# Minibinder mutations against a glycosyltransferase subfamily 4-like protein

The target is a glycosyltransferase subfamily 4-like N-terminal domain-containing protein from Epsilonproteobacteria.

Target sequence: MKIKIAYINVMDAYSGGEIVLQRLIRGLDKSKFDVYVYTKNTKFVETLKCNECKLIVFDTQYQMKLQRGLKALLKALKLFVISGKKVYNMKKEKINLIHSNSLTSNIYFAFWAKLFGIKFIAHSHEIREGFIFKLLHKYVALCSDKIIVVSNAVKKNWIDHGVNEKLIEVVYNGVDDDFF

Starting binder sequence: MSIEEMIDAHIFAHFTSGFRDLSEEQVFKYLKRYGIDLDEEDKEKIRQYMKEGNQDAVQEILLKYYGYKRFKLQ

Modelled complex:
Amino acid sequence: MKIKIAYINVMDAYSGGEIVLQRLIRGLDKSKFDVYVYTKNTKFVETLKCNECKLIVFDTQYQMKLQRGLKALLKALKLFVISGKKVYNMKKEKINLIHSNSLTSNIYFAFWAKLFGIKFIAHSHEIREGFIFKLLHKYVALCSDKIIVVSNAVKKNWIDHGVNEKLIEVVYNGVDDDFF
Amino acid sequence: MSIEEMIDAHIFAHFTSGFRDLSEEQVFKYLKRYGIDLDEEDKEKIRQYMKEGNQDAVQEILLKYYGYKRFKLQ
């Protein structure tokens, strides 16, 4: 029986995070994994020209910067609800595991995964400092079954924010990161 | 399948994907980063399989060390 896994990529730009994700998806043993990719990024979709993954392209524009104010809060709440609908659709597709490829997607999707009983892996690429990010890291950790980080420096960032080290696994990026 | 097994299978897949299409030097460099110390027999097998283009055989050797030492595969 194959593991049904959903990869979530909310980024508009095609950058290092998408390249790493493309390498991960390309390298998966498709006899063991049934791969679903939820993304807005049409350029990323083009790099995934593999017949063995299901592409779910969405039009939702996620907010990458934290902002204050009533407008920003209402936008965040709307995005949070929309993300819940997406996770509900993943539940209907019998998705067993979610791999979320950014802090933005971790924030919007982790709670719904926990609510609907889908296992959730948060993938963290960056160091984020400040009281707000300390709270967001704790929140994501409470909703996640594992946190994958790209370096020991990113691991330390999560630990400094109060996240249990046993939840965190370091998986280094591929050769492209090391030689560029 | 248990929760732990499902997550470990994904983490193994993530780890092995980072070694695909690497040179011999790059493979051993990344093993060092993980603290994986291969015996000389397995190092030589990796060199030979890489010359043959047999990436599946290379990944089987890497899984032996990675799964046993780092992720406690069962």

All structures and effects on binding described here are computed predictions, not measurements.

## The first helix and other binder sites

Problem. The template, meaning the best design so far, is initially the starting binder. Its His10, in helix 1, lies against target Ile5, Tyr7, Phe33, Leu97 and Ile121 and hydrogen-bonds to His99. Does mutating histidine 10 to tyrosine enhance predicted affinity?

Solution. No, it is comparable, and the template stays. Tyr10 keeps the His99 bond and trades target Tyr7 and Phe33 for Leu24 and Leu28, apparently an even exchange.

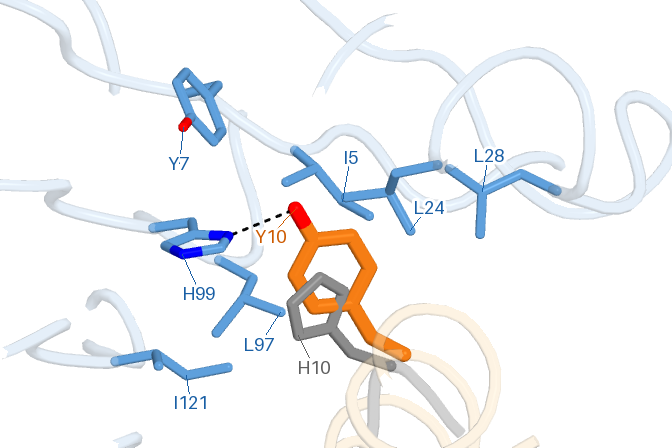
Histidine 10 to tyrosine near target Ile5, Leu24, Leu28 and His99, with the old side chain gray, the new one orange and target residues blue. These views use one predicted model apiece and draw its polar contacts as dashes; the text goes by what most predictions agree on, which may be fewer bonds.

Problem. Binder Arg20, in a loop, touches target Gly27 and makes a backbone hydrogen bond with Arg23. Binder Arg33, in helix 2, rests on target Tyr172. What do arginine 20 to aspartate and arginine 33 to tryptophan together do to predicted binding?

Solution. They impair it. Asp20 has no steady contact, while Trp33 keeps Tyr172 and adds target Phe179 and Phe180. Binder Tyr34 loses target Val171. The added aromatic packing seems not to cover the losses, though neither mutation can be blamed alone.

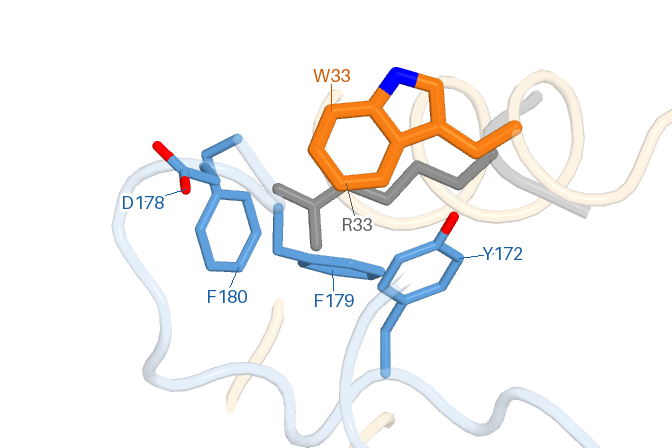
Arginine 33 to tryptophan beside target Tyr172, Phe179 and Phe180.

Problem. Binder Phe71, in helix 4, makes no lasting contact with the target. What does phenylalanine 71 to leucine do to predicted affinity?

Solution. It raises it, and this mutant becomes the template. Leu71 also stays clear of the target, so the contacts do not explain the gain.

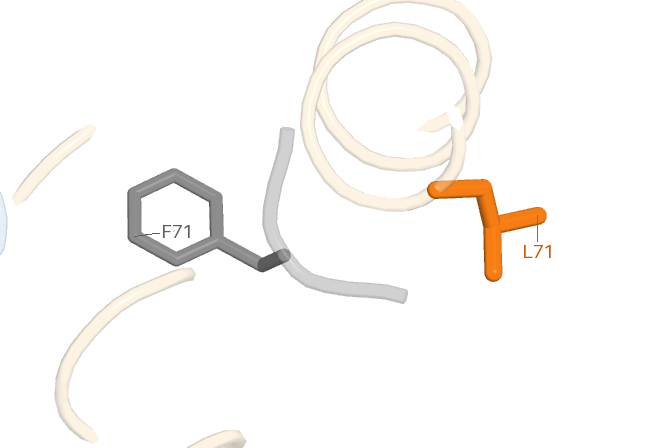
Phenylalanine 71 to leucine, with the old binder overlaid on the new pose and no target residue near enough to draw.

Problem. Binder His14, in helix 1, nestles among target Leu24, His123, Ile148 and Val171. Loop residue Asp21 has no steady partner in this template. Does predicted binding rise after histidine 14 to tyrosine and aspartate 21 to glutamate?

Solution. No, it falls. Tyr14 adds target Val20 and a hydrogen bond to His123, and Glu21 forms salt bridges with Arg23 and Arg26. However, binder Tyr66 loses its hydrogen bond to target Glu169, and binder Tyr30 switches its bond from the Gly174 backbone to that of Tyr172. The larger side chains may shift how the binder sits.

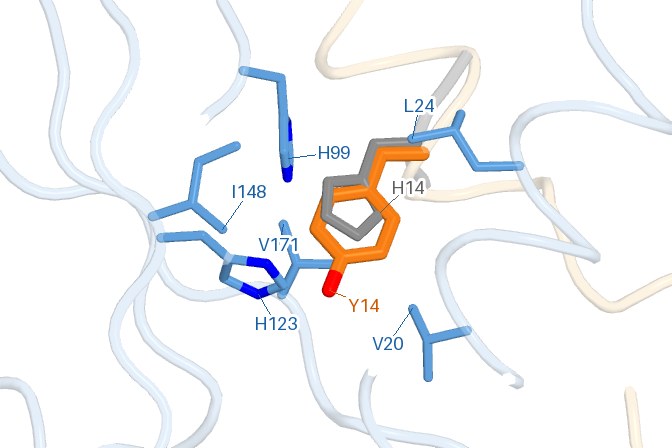
Histidine 14 to tyrosine among target Val20, Leu24, His123, Ile148 and Val171.

Problem. In helix 1, binder Phe15 grazes target Val171 and Ser17 touches Leu24. Do phenylalanine 15 to methionine and serine 17 to threonine weaken or strengthen the modelled association?

Solution. They weaken it greatly. Met15 meets target Glu169 and Val171, and Thr17 adds Arg23, but binder Tyr30 leaves Gly174 and Tyr66 loses its Glu169 bond. Perhaps Phe15 supports the binder's fold, or branched threonine suits the helix poorly; the pair cannot separate these possibilities.

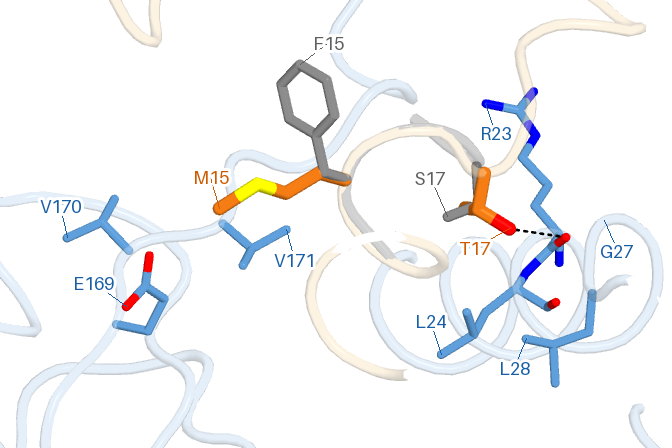
Serine 17 to threonine and phenylalanine 15 to methionine, with target Arg23, Leu24, Glu169 and Val171.

## The second helix and the preceding loop

Problem. Binder Glu25 and Lys29, in helix 2, have no steady target contacts. Does the mutant with glutamate 25 to methionine and lysine 29 to valine show enhanced predicted affinity?

Solution. No, it is comparable, and neither mutation is kept. Met25 finds no partner, while Val29 touches Phe180. This contact at the very end of the target chain seems to add little.

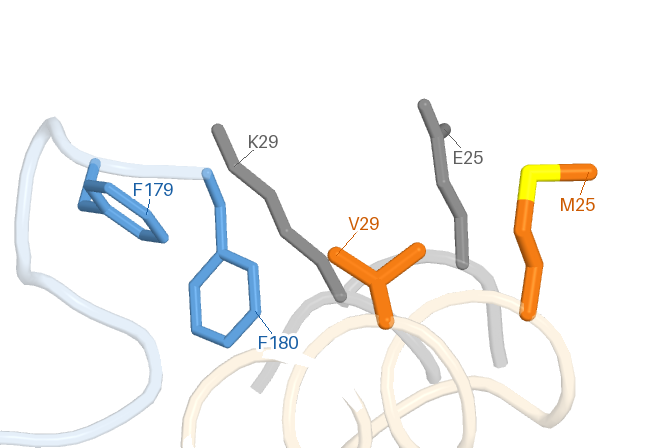
Lysine 29 to valine and glutamate 25 to methionine, with target Phe179 and Phe180.

Problem. Binder Asp21 forms a salt bridge with target Arg26 in the starting design, but has no steady contact in the template. How does aspartate 21 to alanine affect predicted binding?

Solution. It impairs it. Ala21 makes no contact either, and binder His10 loses target Phe33. The cause is unclear, although an acid near Arg26 may help even without a persistent bridge.

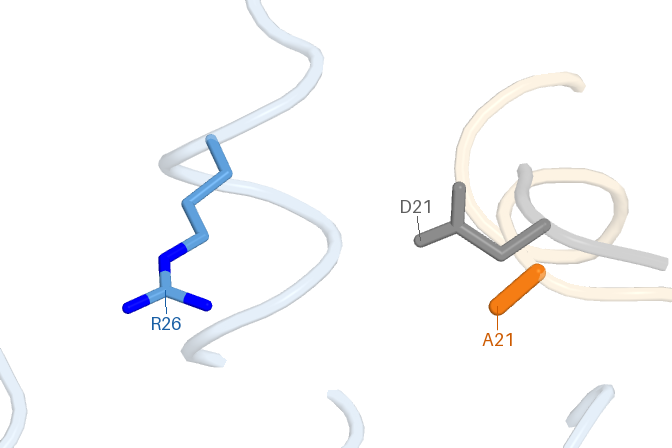
Aspartate 21 to alanine, with target Arg26.

Problem. Binder Arg33 lies against target Tyr172. What does arginine 33 to serine do to computed affinity?

Solution. It lowers it sharply. Ser33 touches target Phe179 instead, and binder Tyr30 moves its hydrogen bond from the Gly174 backbone to that of Tyr172. Serine is probably too short to cover the Tyr172 ring as arginine does.

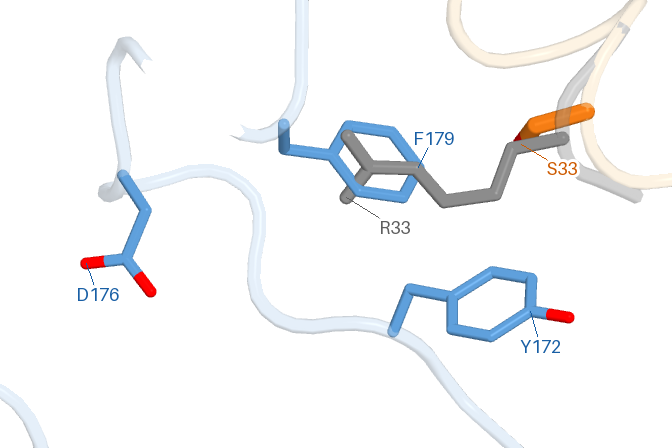
Arginine 33 to serine near target Tyr172 and Phe179.

Problem. Binder Tyr30, in helix 2, contacts target Tyr172 and Gly174 and hydrogen-bonds to the Gly174 backbone. Does predicted binding rise after tyrosine 30 to phenylalanine?

Solution. Yes, it rises, and Phe30 joins Leu71 in the template. The ring gives up the hydrogen bond, keeps both neighbours and adds target Asn173, Phe179 and Phe180. Without a hydroxyl to accommodate, it can probably settle more fully against this loop.

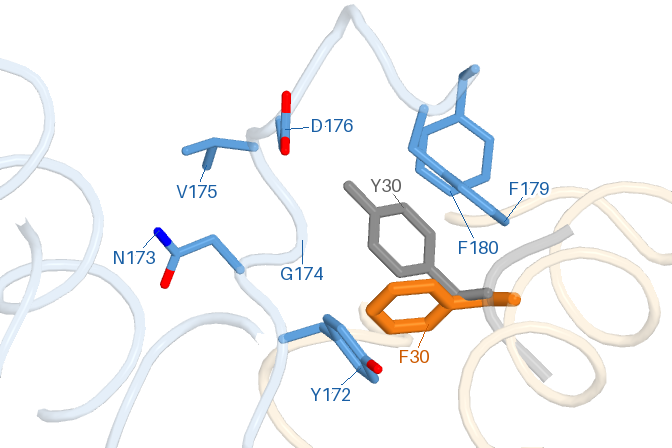
Tyrosine 30 to phenylalanine against target Tyr172, Asn173, Gly174, Phe179 and Phe180.

## The helices facing the target's strands, and the binder's periphery

Problem. In this template, binder His10 hydrogen-bonds to both target Tyr7 and His99. Does histidine 10 to tyrosine weaken or strengthen the predicted association here?

Solution. It weakens it. Tyr10 again reaches target Leu24 and Leu28 and keeps the His99 bond, but loses Tyr7. Histidine now has a second hydrogen bond to forfeit, which may explain why a previously neutral mutation is costly.

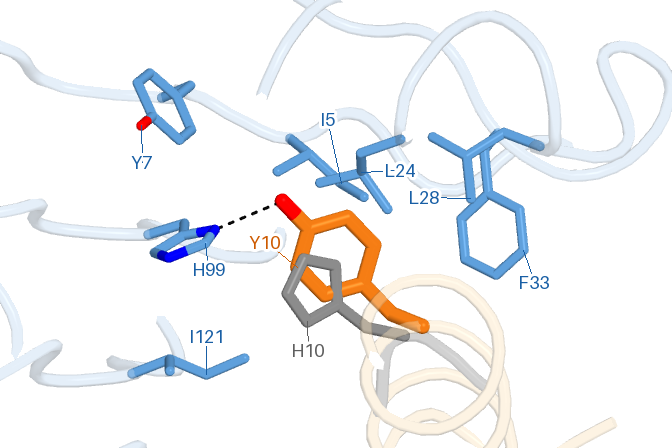
Histidine 10 to tyrosine amid target Tyr7, Leu24, Leu28 and His99.

Problem. Binder Tyr34, in helix 2, lies on target Val171 and Tyr172 and hydrogen-bonds to the Tyr172 backbone. Does tyrosine 34 to glutamine enhance predicted affinity?

Solution. No, it is greatly diminished. The mutant cannot be placed on the target with confidence, so its contacts are uncertain. Losing the ring's broad packing surface is a plausible cause.

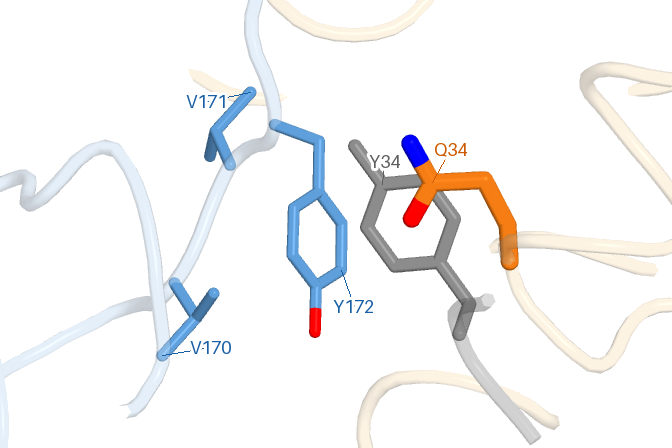
Tyrosine 34 to glutamine, with target Val170, Val171 and Tyr172.

Problem. Binder Arg70, in helix 4, forms a salt bridge with target Glu169 while sitting near the like charge of Lys146. The terminal Gln74 has no steady contact. How do arginine 70 to isoleucine and glutamine 74 to leucine affect predicted binding?

Solution. They impair it severely. Ile70 only brushes target Glu169, and Leu74 only brushes Lys155 and Glu165. The lost salt bridge probably outweighs any relief from repulsion, though the two mutations are not separated.

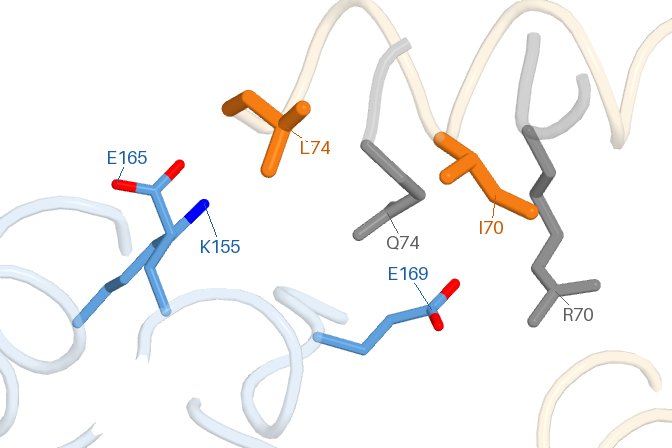
Glutamine 74 to leucine and arginine 70 to isoleucine near target Lys155, Glu165 and Glu169, with the old binder overlaid on the new pose.

Problem. Beside His10, with its bonds to target Tyr7 and His99, binder Ile11 touches target Lys146 and Glu169. What do histidine 10 to tyrosine and isoleucine 11 to valine do to predicted affinity?

Solution. They lower it. Tyr10 again lacks Tyr7, the shorter Val11 loses Lys146, and binder His14 leaves target His123. Tyr10 alone already hurts this template, so valine's share is unclear.

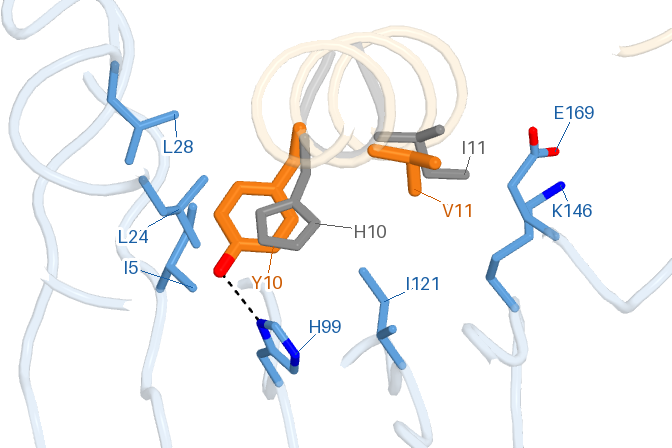
Histidine 10 to tyrosine and isoleucine 11 to valine, with target Leu24, His99, Lys146 and Glu169.

Problem. Binder Ser23, in the loop before helix 2, has no steady target contact. Does computed binding rise after serine 23 to threonine?

Solution. No, it stays flat, and serine remains. Thr23 also makes no contact, as fits a conservative change away from the interface.

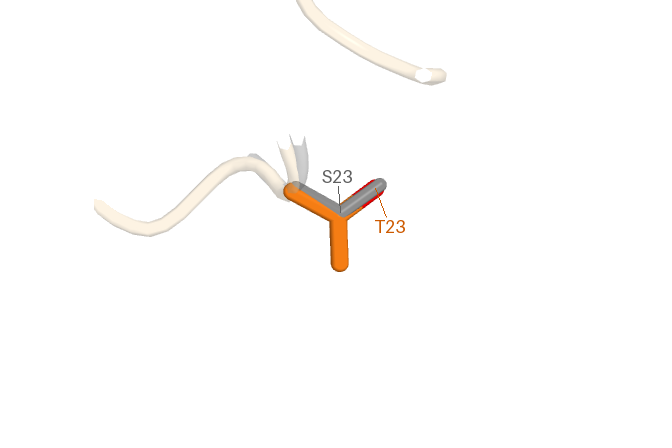
Serine 23 to threonine, with no target residue close enough to show.

Problem. Binder His10 bonds to target Tyr7 and His99, and binder Tyr34 covers target Val171 and Tyr172. Do histidine 10 to tyrosine and tyrosine 34 to glutamine together weaken or strengthen the modelled association?

Solution. They weaken it greatly. Tyr10 loses Tyr7, and Gln34 has only a hydrogen bond to the target's Val170 backbone. Binder His14 also loses target His123 and Ile148. The drop resembles that for Gln34 alone, suggesting that Tyr10 cannot make up for the missing ring.

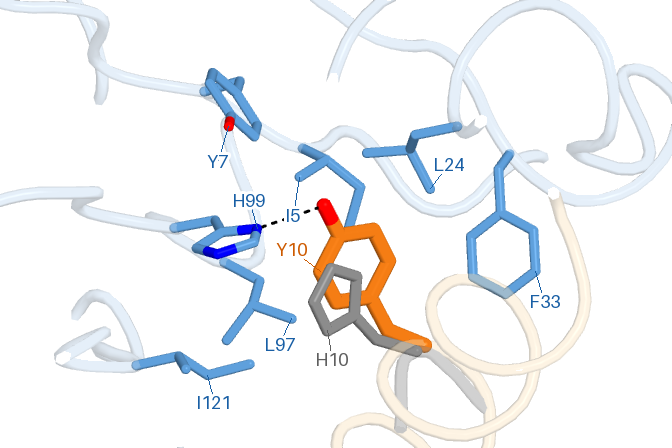
Histidine 10 to tyrosine beside target Tyr7, Leu24, Phe33 and His99.

## The ends of the first two helices

Problem. Binder Gly18, at the end of helix 1, makes only glancing contact with target Gly174. Does glycine 18 to methionine enhance predicted affinity?

Solution. No, it is comparable, and the template is unchanged. Met18 reaches target Val20, Arg23, Leu24 and Asn173, with a backbone hydrogen bond to Arg23. Meanwhile, binder Leu22 and Gln26 lose target Phe180, and Lys29 loses Phe179. The gains and losses may cancel.

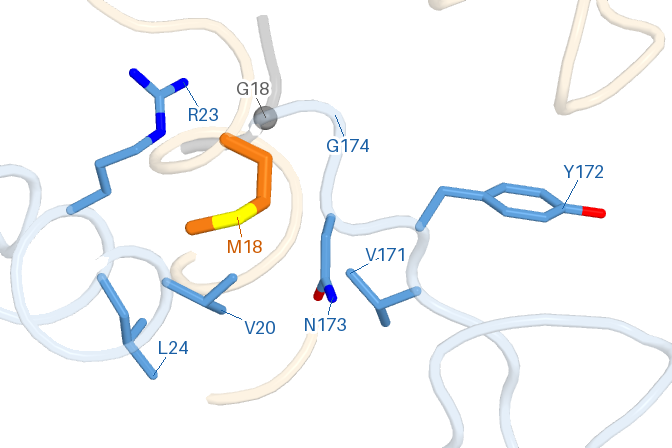
Glycine 18 to methionine among target Val20, Arg23, Leu24 and Asn173.

Problem. Binder Ile3, at the start of helix 1, leans on target Lys119, while Gly18 skims target Gly174. How does isoleucine 3 to aspartate, combined with glycine 18 to methionine, affect predicted binding?

Solution. It improves it, and both mutations enter the template. Asp3 forms a salt bridge with Lys119, and Met18 makes the same contacts as before, although binder His10 loses its bond to target His99. Since Met18 alone is neutral, the new charge pair probably makes the difference. Asp3 is not tested without Met18.

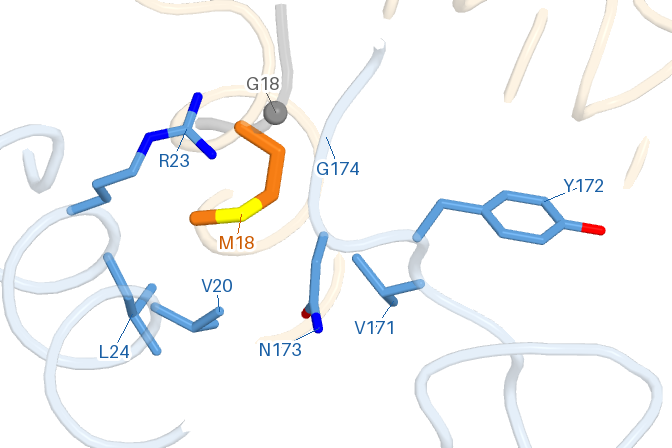
Glycine 18 to methionine in the double mutant, with target Val20, Arg23, Leu24 and Asn173.

Problem. Binder Tyr34 still lies on target Val171 and Tyr172 and bonds to the Tyr172 backbone. What does tyrosine 34 to glutamine do to predicted affinity in this template?

Solution. It lowers it sharply. Gln34 hydrogen-bonds to the backbones of target Val170 and Tyr172 but loses the ring's packing. Binder His10 also leaves target Tyr7, and Ser17 loses its bond to the target's Leu24 backbone. Polar bonds apparently cannot replace the aromatic surface.

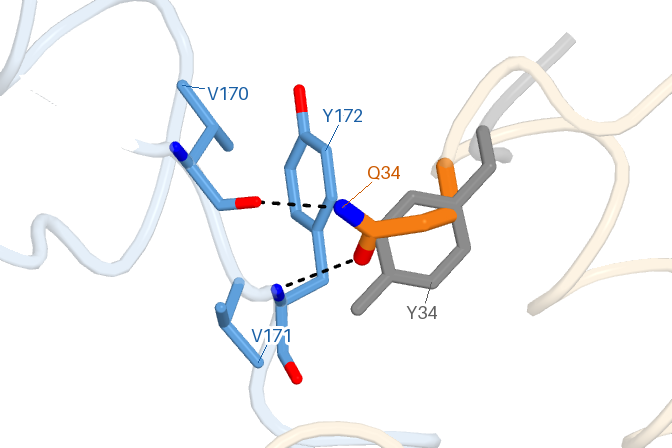
Tyrosine 34 to glutamine alongside target Val170, Val171 and Tyr172.

## What this target wants from a binder

The best design carries isoleucine 3 to aspartate, glycine 18 to methionine, tyrosine 30 to phenylalanine and phenylalanine 71 to leucine. Its interface is modelled with confidence, and its predicted binding is far better than that of the starting binder.

Final binder sequence: MSDEEMIDAHIFAHFTSMFRDLSEEQVFKFLKRYGIDLDEEDKEKIRQYMKEGNQDAVQEILLKYYGYKRLKLQ

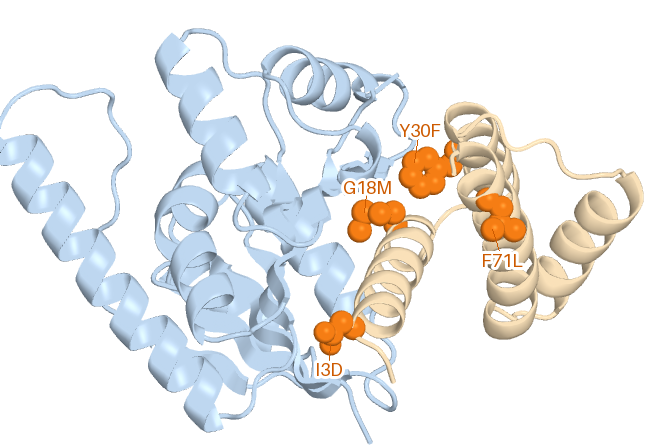
The final complex, with the target pale blue, the binder pale orange and the side chains that differ from the start as orange spheres.

On binder helix 1, the predictions favor histidine at position 10, where it fits a largely hydrophobic patch and bonds to target Tyr7. They also favor an acid at position 3, opposite target Lys119, at least alongside Met18 against target Val20 and Leu24. Binder Ile11, His14, Phe15 and Ser17 seem worth keeping, although each is changed only as part of a pair.

Against target residues 171 to 175, the predictions favor large side chains on helix 2: phenylalanine at 30, arginine at 33 and tyrosine at 34. Elsewhere on the binder, they favor Asp21 near target Arg26, Arg70 paired with target Glu169 and, for reasons the contacts do not reveal, leucine at 71.

The main changes to avoid are glutamine at 34, serine at 33, tyrosine at 10, alanine at 21 and probably any loss of the Arg70 salt bridge. Extra contacts with target Phe179 and Phe180 are an unreliable guide, since they appear in better, neutral and worse mutants alike. The predictions favor new contacts that leave the central packing in place.